Substitutions in a minibinder against a thiamine-binding protein domain

The target was a thiamine-binding protein domain-containing protein, possibly represented here by a single domain. Its site spanned strands, neighboring loops and part of a helix, and the binder was a helical protein of 80 residues.

Target sequence: MPIAELTVVPLGTKETSLSKYVADCHQILKEQDKVEYQLTPMGTVLEGDLEDIFAITQKMHEVPFENGALRVTTSLKIDDRRDKKGSMKQKLDSVESKLK

Starting binder sequence: SFLVEAYMNFLFHAFQIFKDDVRISDDPEQVLKEFVQDARYFLQQAKKEAGEEDAALIKEIERKYNRYVKEAEELAEALQ

This is the structural model for those sequences.
Amino acid sequence: MPIAELTVVPLGTKETSLSKYVADCHQILKEQDKVEYQLTPMGTVLEGDLEDIFAITQKMHEVPFENGALRVTTSLKIDDRRDKKGSMKQKLDSVESKLK
Amino acid sequence: SFLVEAYMNFLFHAFQIFKDDVRISDDPEQVLKEFVQDARYFLQQAKKEAGEEDAALIKEIERKYNRYVKEAEELAEALQ
């Protein structure tokens, strides 16, 4: 399952109320159940499918503009492990191995 | 506090963005002014949100602010 770190930095703003930004972002995250999340002071940790991570990123990127920012720099770092996808196809039947 | 730490993180990232911007800008002085405006605002908001428990953290943010502004001024001047 992809894991991402999202950082959204508002710039050139007269109104950068972080408490309002955090509340608005939290509301966006609460209103969906496709992406698991953790808000931190350094950014937001996301876990879910790539498509859903990109969609939530786009929504969170817009929040500072809605709050009066004139420039936003957004960083998204994705750790997407697929080096085991061949072993994950039908080898889930290895669940029987825990019955040993 | 969470919010004070978040403003310190914004200050750090604003400085990284400045370093990228100033290298490719036709007007380093304008990039510097914009960075200083953002950095000052983040410091002011951190102080506004701070409680007594944040005193050491505010001192750290002030040190970072002063260092980043000085480094930004030096870099912008060097690129003239």

The binder's first helix lay across target Val9, Leu18 and Pro41, while its second met the loop following target Leu11. All structures and binding effects here were computed estimates, untested by experiment. Each round made substitutions in the parent sequence, the best design up to that point.

Round 1 tried F2H+A6Q in the first helix, where binder Phe2 rested on target Val22, Leu39, Thr40 and Pro41, and binder Ala6 on that same proline. The variant ranked lower. His2 made no lasting contact, Gln6 only grazed the target, and binder Tyr7 lost its hydrogen bond to the target Leu18 backbone. Polar side chains probably suited this largely nonpolar patch poorly.

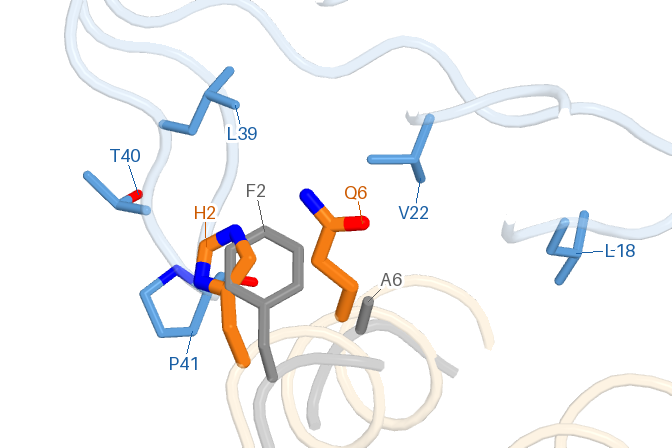
F2H+A6Q near target Leu18, Val22 and Leu39 to Pro41, with old side chains gray, new ones orange and target residues blue. These views use one predicted model apiece and draw its polar contacts as dashes; some don't hold up in repeat predictions, and the text doesn't count them.

Round 2 made Y41V+A78L. Binder Tyr41, in the second helix, touched target Thr13 and hydrogen-bonded to the Thr16 backbone, while binder Ala78, in the third, had no stable target contact. The pair was predicted to boost binding and became the parent sequence. Val41 lay against target Lys14, and Leu78 stayed off the interface. A compact side chain may have fitted the loop better, or leucine may have helped the fold; their effects were not separated.

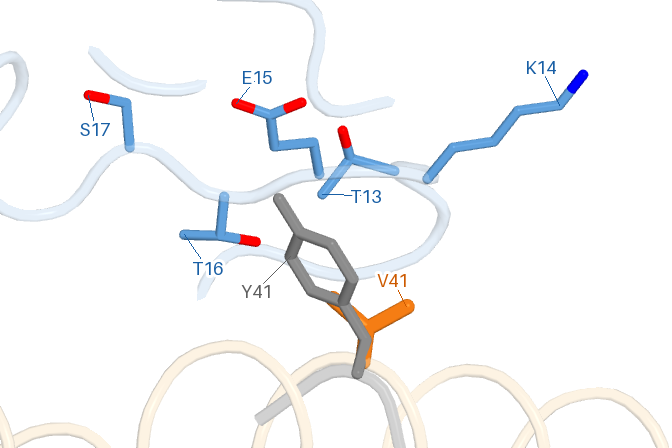
Y41V beside the target loop from Thr13 to Ser17.

In round 3, I17L+F42N replaced binder Ile17, which touched target Leu11 and Thr73, and binder Phe42, which also met Leu11. The modelled interaction got weaker. Leu17 kept those partners and added target Arg71, but Asn42 merely brushed target Leu18. Lost nonpolar cover over Leu11 was a plausible cause.

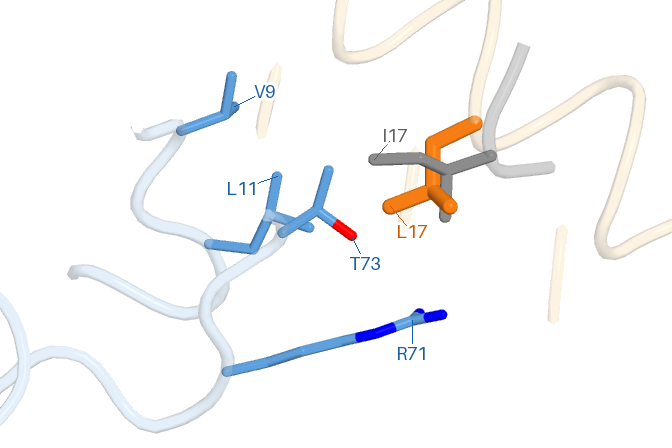
I17L among target Val9, Leu11, Arg71 and Thr73.

Round 4 tested F2Y+D38F. Binder Phe2 sat on target Leu39, Thr40 and Pro41; binder Asp38, in the second helix, touched target Leu11 and hydrogen-bonded to the Gly12 backbone. This design ranked far lower. Tyr2 gained a hydrogen bond to the target Thr40 backbone but left Leu39. Phe38 lay against the loop without aspartate's hydrogen bond, which nonpolar contact perhaps could not replace.

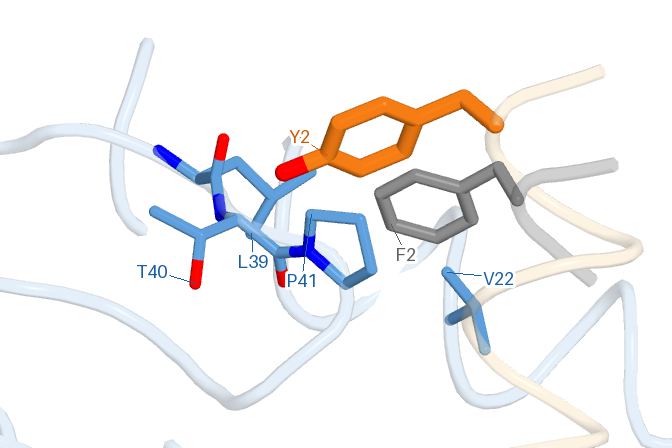
F2Y beside target Val22, Leu39, Thr40 and Pro41.

A6T+F42M came in round 5, at binder Ala6, then touching target Leu18 and Pro41, and binder Phe42, over target Leu11. Predicted binding was essentially unchanged, so the parent sequence stayed. Thr6 skimmed target Val22 and Pro41, the new methionine skimmed Pro10, Leu11 and Leu18, and binder Asn9 lost its hydrogen bond to the target Met42 backbone. The contacts did not explain why these losses cost so little.

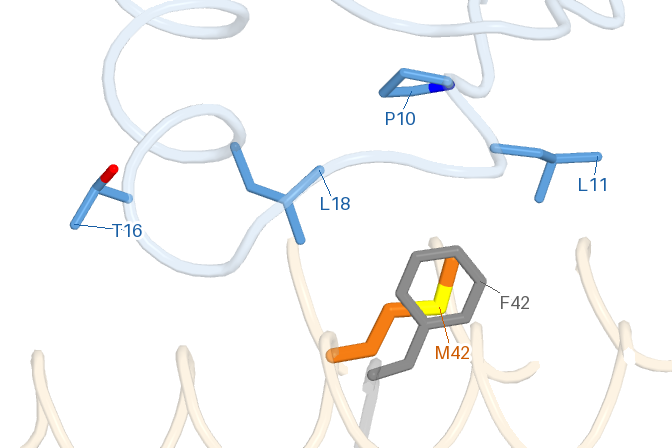
F42M near target Pro10, Leu11, Thr16 and Leu18.

Round 6 combined F10N+F42M, removing the binder's Phe10 ring from target Val9, Pro10 and Leu18 and its Phe42 ring from target Leu11. The ranking hardly moved, and neither substitution was kept. Both new residues made only glancing contacts, while binder Ile17 picked up target Val9. Apparently neither ring was indispensable.

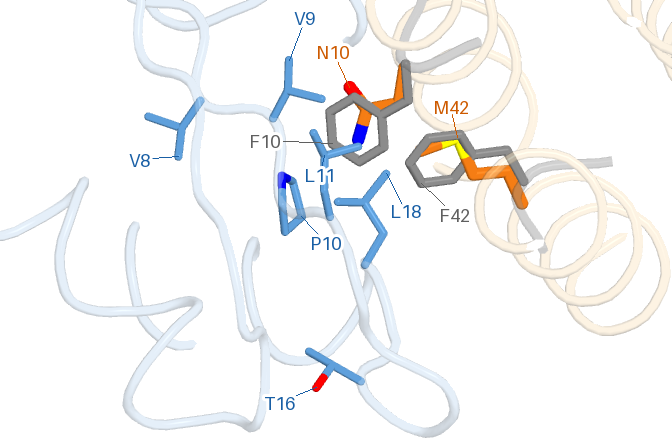
F10N+F42M near target Val8 to Leu11, Thr16 and Leu18.

Round 7 introduced F2K+F42M, where binder Phe2 covered target Leu39 to Pro41 and binder Phe42 met target Leu11. The pair was predicted to diminish binding sharply. Lys2 found no lasting partner, the methionine again touched only lightly, and binder Tyr7 lost its bond to the target Leu18 backbone. Since F42M had been tolerated in other pairs, the charged lysine on a nonpolar patch was the likelier cause.

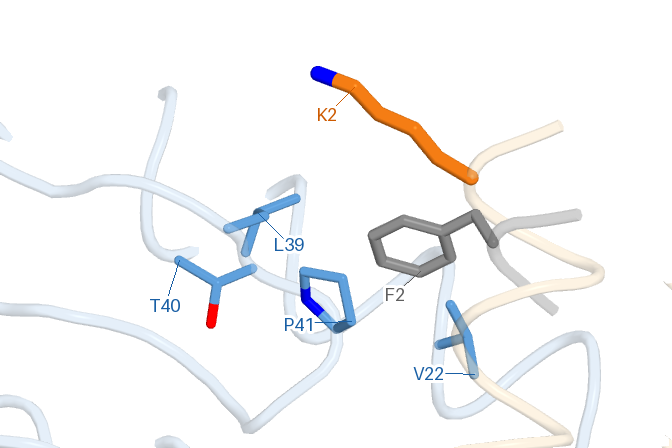
F2K near target Val22, Leu39, Thr40 and Pro41.

Round 8 made Y7R+N9G in the first helix. Binder Tyr7 leaned on target Leu18 and hydrogen-bonded to the Thr16 and Leu18 backbones; binder Asn9 touched target Met42 and bonded to its backbone. The modelled interaction became much weaker. Arg7 still touched Leu18 and Gly9 scarcely reached Met42, but the hydrogen bonds were gone. That loss probably mattered, and glycine may also have loosened the helix.

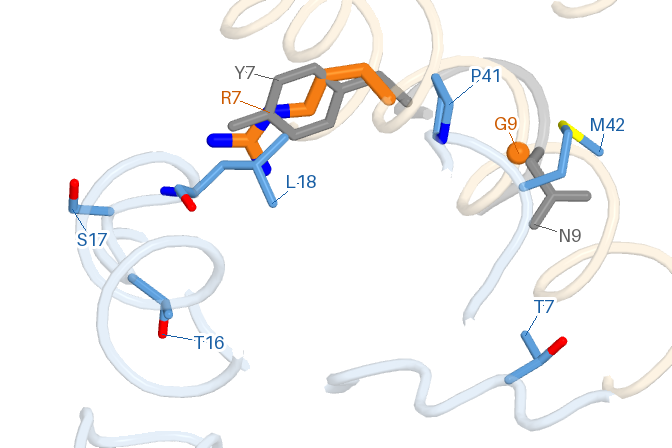
Y7R+N9G with target Thr7, Thr16 to Leu18, Pro41 and Met42.

In round 9, D38M+Q45D replaced binder Asp38, with its target Leu11 contact and Gly12 backbone bond, and binder Gln45, which grazed target Glu15 and Thr16 from the second helix. The result ranked far below the parent sequence. Met38 touched target Thr13 instead, and Asp45 brushed Thr16. Binder Phe42 also left target Leu11 and binder Asn9 lost its backbone bond, suggesting that the aspartate had helped seat the wider interface.

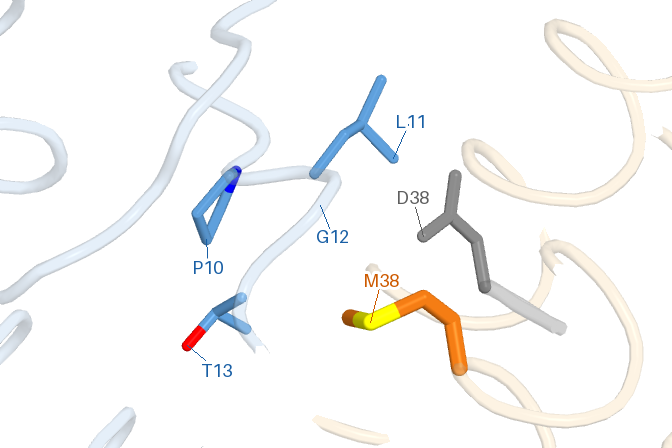
D38M beside target Pro10, Leu11, Gly12 and Thr13.

Round 10 paired F2Y+N9I, at binder Phe2, on target Leu39 to Pro41, and binder Asn9, bonded to the target Met42 backbone. Predicted binding diminished. Tyr2 touched target Val22, Leu39 and Thr40, and Ile9 touched Pro41 and Met42. Isoleucine's side chain could not hydrogen-bond, a possible reason, although the tyrosine may have shared the cost.

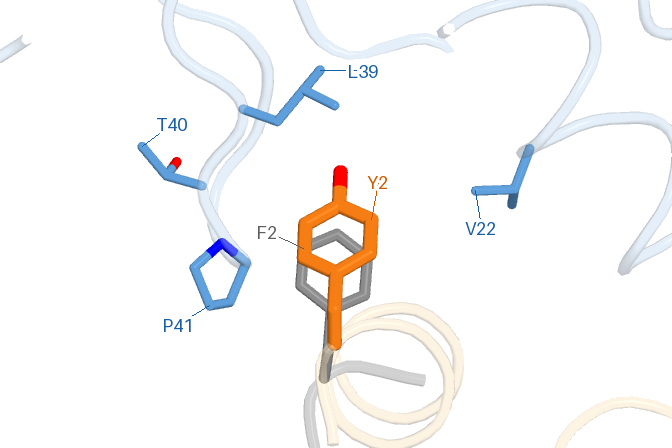
F2Y near target Val22, Leu39, Thr40 and Pro41.

Round 11 tried D38V+F42E on the binder residues Asp38 and Phe42, both touching target Leu11, with the aspartate also bonded to the Gly12 backbone. A much weaker modelled interaction followed. Val38 lost steady contact, Glu42 only grazed target Leu18, and binder Tyr7 lost its bond to that leucine's backbone. Uncovering Leu11 while releasing the loop probably explained the drop.

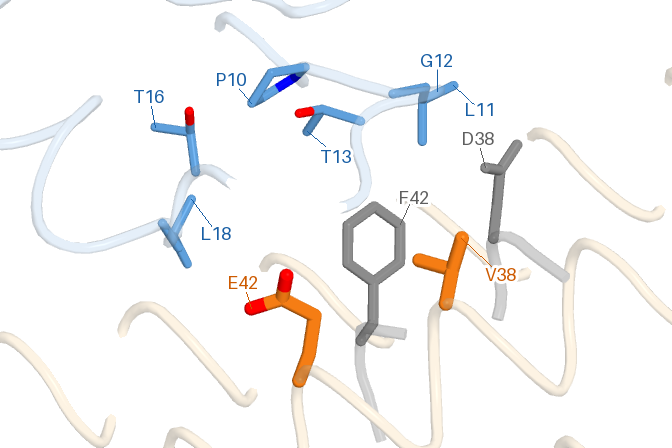
D38V+F42E near target Pro10 to Thr13, Thr16 and Leu18.

Y7T+Q45R, in round 12, changed binder Tyr7, bonded to the target Thr16 and Leu18 backbones, and binder Gln45, lightly touching target Glu15 and Thr16. It ranked lower. The short threonine lost contact, while Arg45 bonded to the target Thr16 backbone and lay against Thr16 and Leu18. Arginine seemed to take over only part of tyrosine's role.

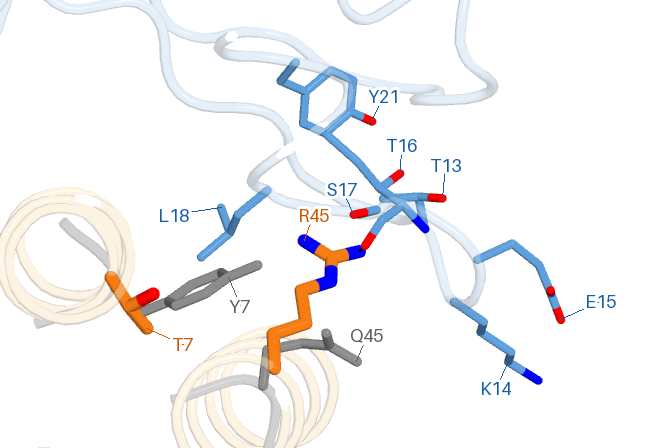
Y7T+Q45R beside target Thr13 to Leu18 and Tyr21.

Round 13 made F42L alone, at the binder ring resting on target Leu11. The substitution was predicted to diminish binding. Leu42 made no persistent contact, and binder Asp38 also stopped touching Leu11. Being nonpolar was apparently not enough: leucine may have lacked the reach of phenylalanine or methionine.

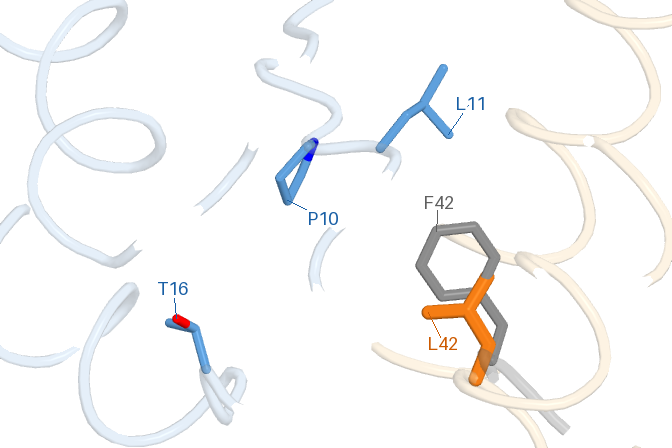
F42L near target Pro10, Leu11 and Thr16.

Round 14 made A6M alone, at the small binder residue touching target Leu18 and Pro41. The modelled interaction got stronger, and this became the parent sequence. Met6 kept Pro41 and reached target Tyr21 and Val22, while binder Phe10 also gained Tyr21. A long, flexible, nonpolar side chain probably filled space that polar glutamine and short threonine had not used well.

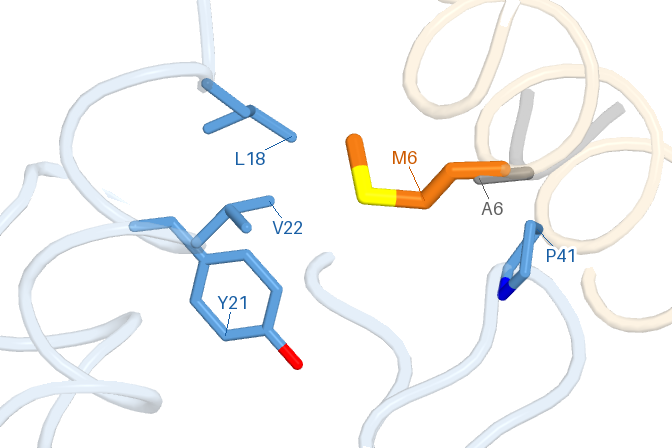
A6M among target Leu18, Tyr21, Val22 and Pro41.

Round 15 tested Q45K+E49M in the second helix, where binder Gln45 now rested on target Thr16 and binder Glu49 brushed target Ser17. The design ranked lower. Lys45 moved to target Glu15 without a salt bridge, and Met49 had no stable partner. Neither seemed to repay the contacts given up, though these small shifts explained little.

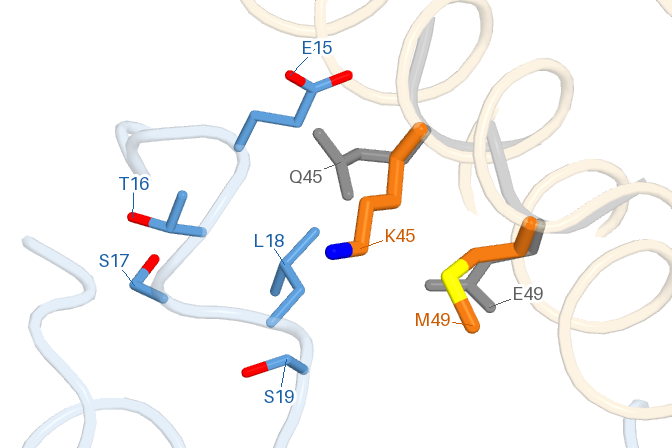
Q45K+E49M beside target Glu15 to Ser19.

Round 16 made F10M+Q45G. Binder Phe10 touched target Val9, Pro10, Leu18 and Tyr21, and binder Gln45 touched target Thr16. The pair was predicted to boost binding and was carried forward. Met10 kept Val9 and Pro10, and Gly45 made no steady contact. Binder Leu3 and Met6 gained target Leu18, and binder Tyr7 regained its bond to the target Thr16 backbone. Less bulk may have let these neighbors settle closer, but neither substitution could be credited alone.

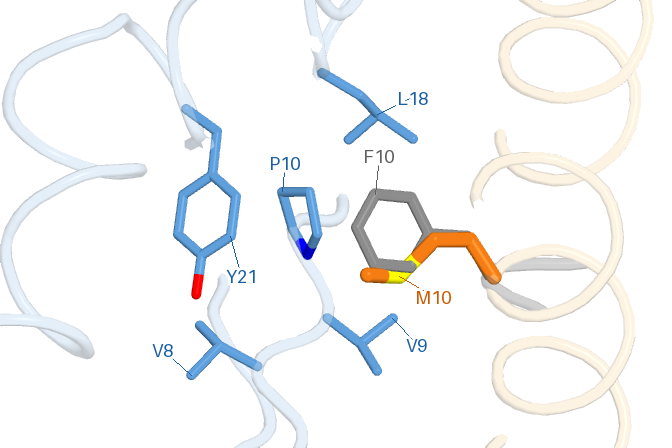
F10M near target Val8, Val9, Pro10, Leu18 and Tyr21.

The best design overall carried A6M+F10M+Y41V+Q45G+A78L. It ranked far higher than the start, with a confidently predicted interface.

Final binder sequence: SFLVEMYMNMLFHAFQIFKDDVRISDDPEQVLKEFVQDARVFLQGAKKEAGEEDAALIKEIERKYNRYVKEAEELAELLQ

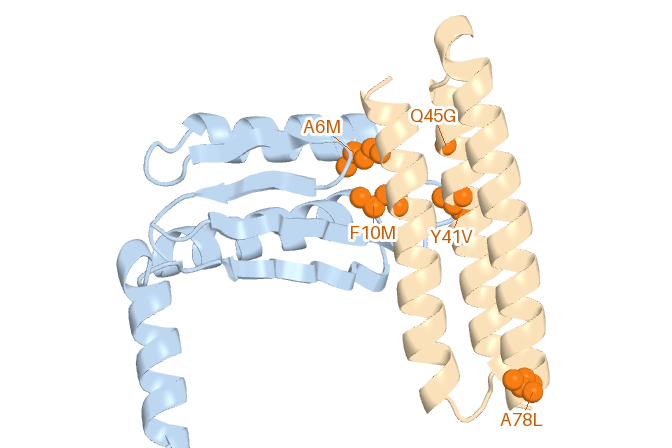
The whole final complex, with the target pale blue, the binder pale orange and side chains differing from the start as orange spheres.

For this target, the predictions favored nonpolar side chains with sufficient reach: binder Phe2 on target Leu39 to Pro41, binder Met6 between target Leu18, Tyr21, Val22 and Pro41, and binder Phe42 over target Leu11, where methionine was tolerated in some pairs. Only in combinations did they favor methionine at binder position 10 and the smaller valine and glycine at 41 and 45.

They also favored keeping polar partners for the target's backbone: binder Tyr7 at target Thr16 and Leu18, binder Asn9 at target Pro41 or Met42, and binder Asp38 at target Gly12. These were replaced only in pairs, but every design lacking Asp38 ranked far lower. Binder Leu3, Glu5, His13 and Ile17 completed the interface, along with the salt bridge from binder Asp21 to target Arg71, though none was tested alone. The choices to avoid, by these predictions, were polar or charged residues at binder position 2, leucine, asparagine or glutamate at 42, and trading the backbone hydrogen bonds at 7, 9 and 38 for nonpolar contact alone.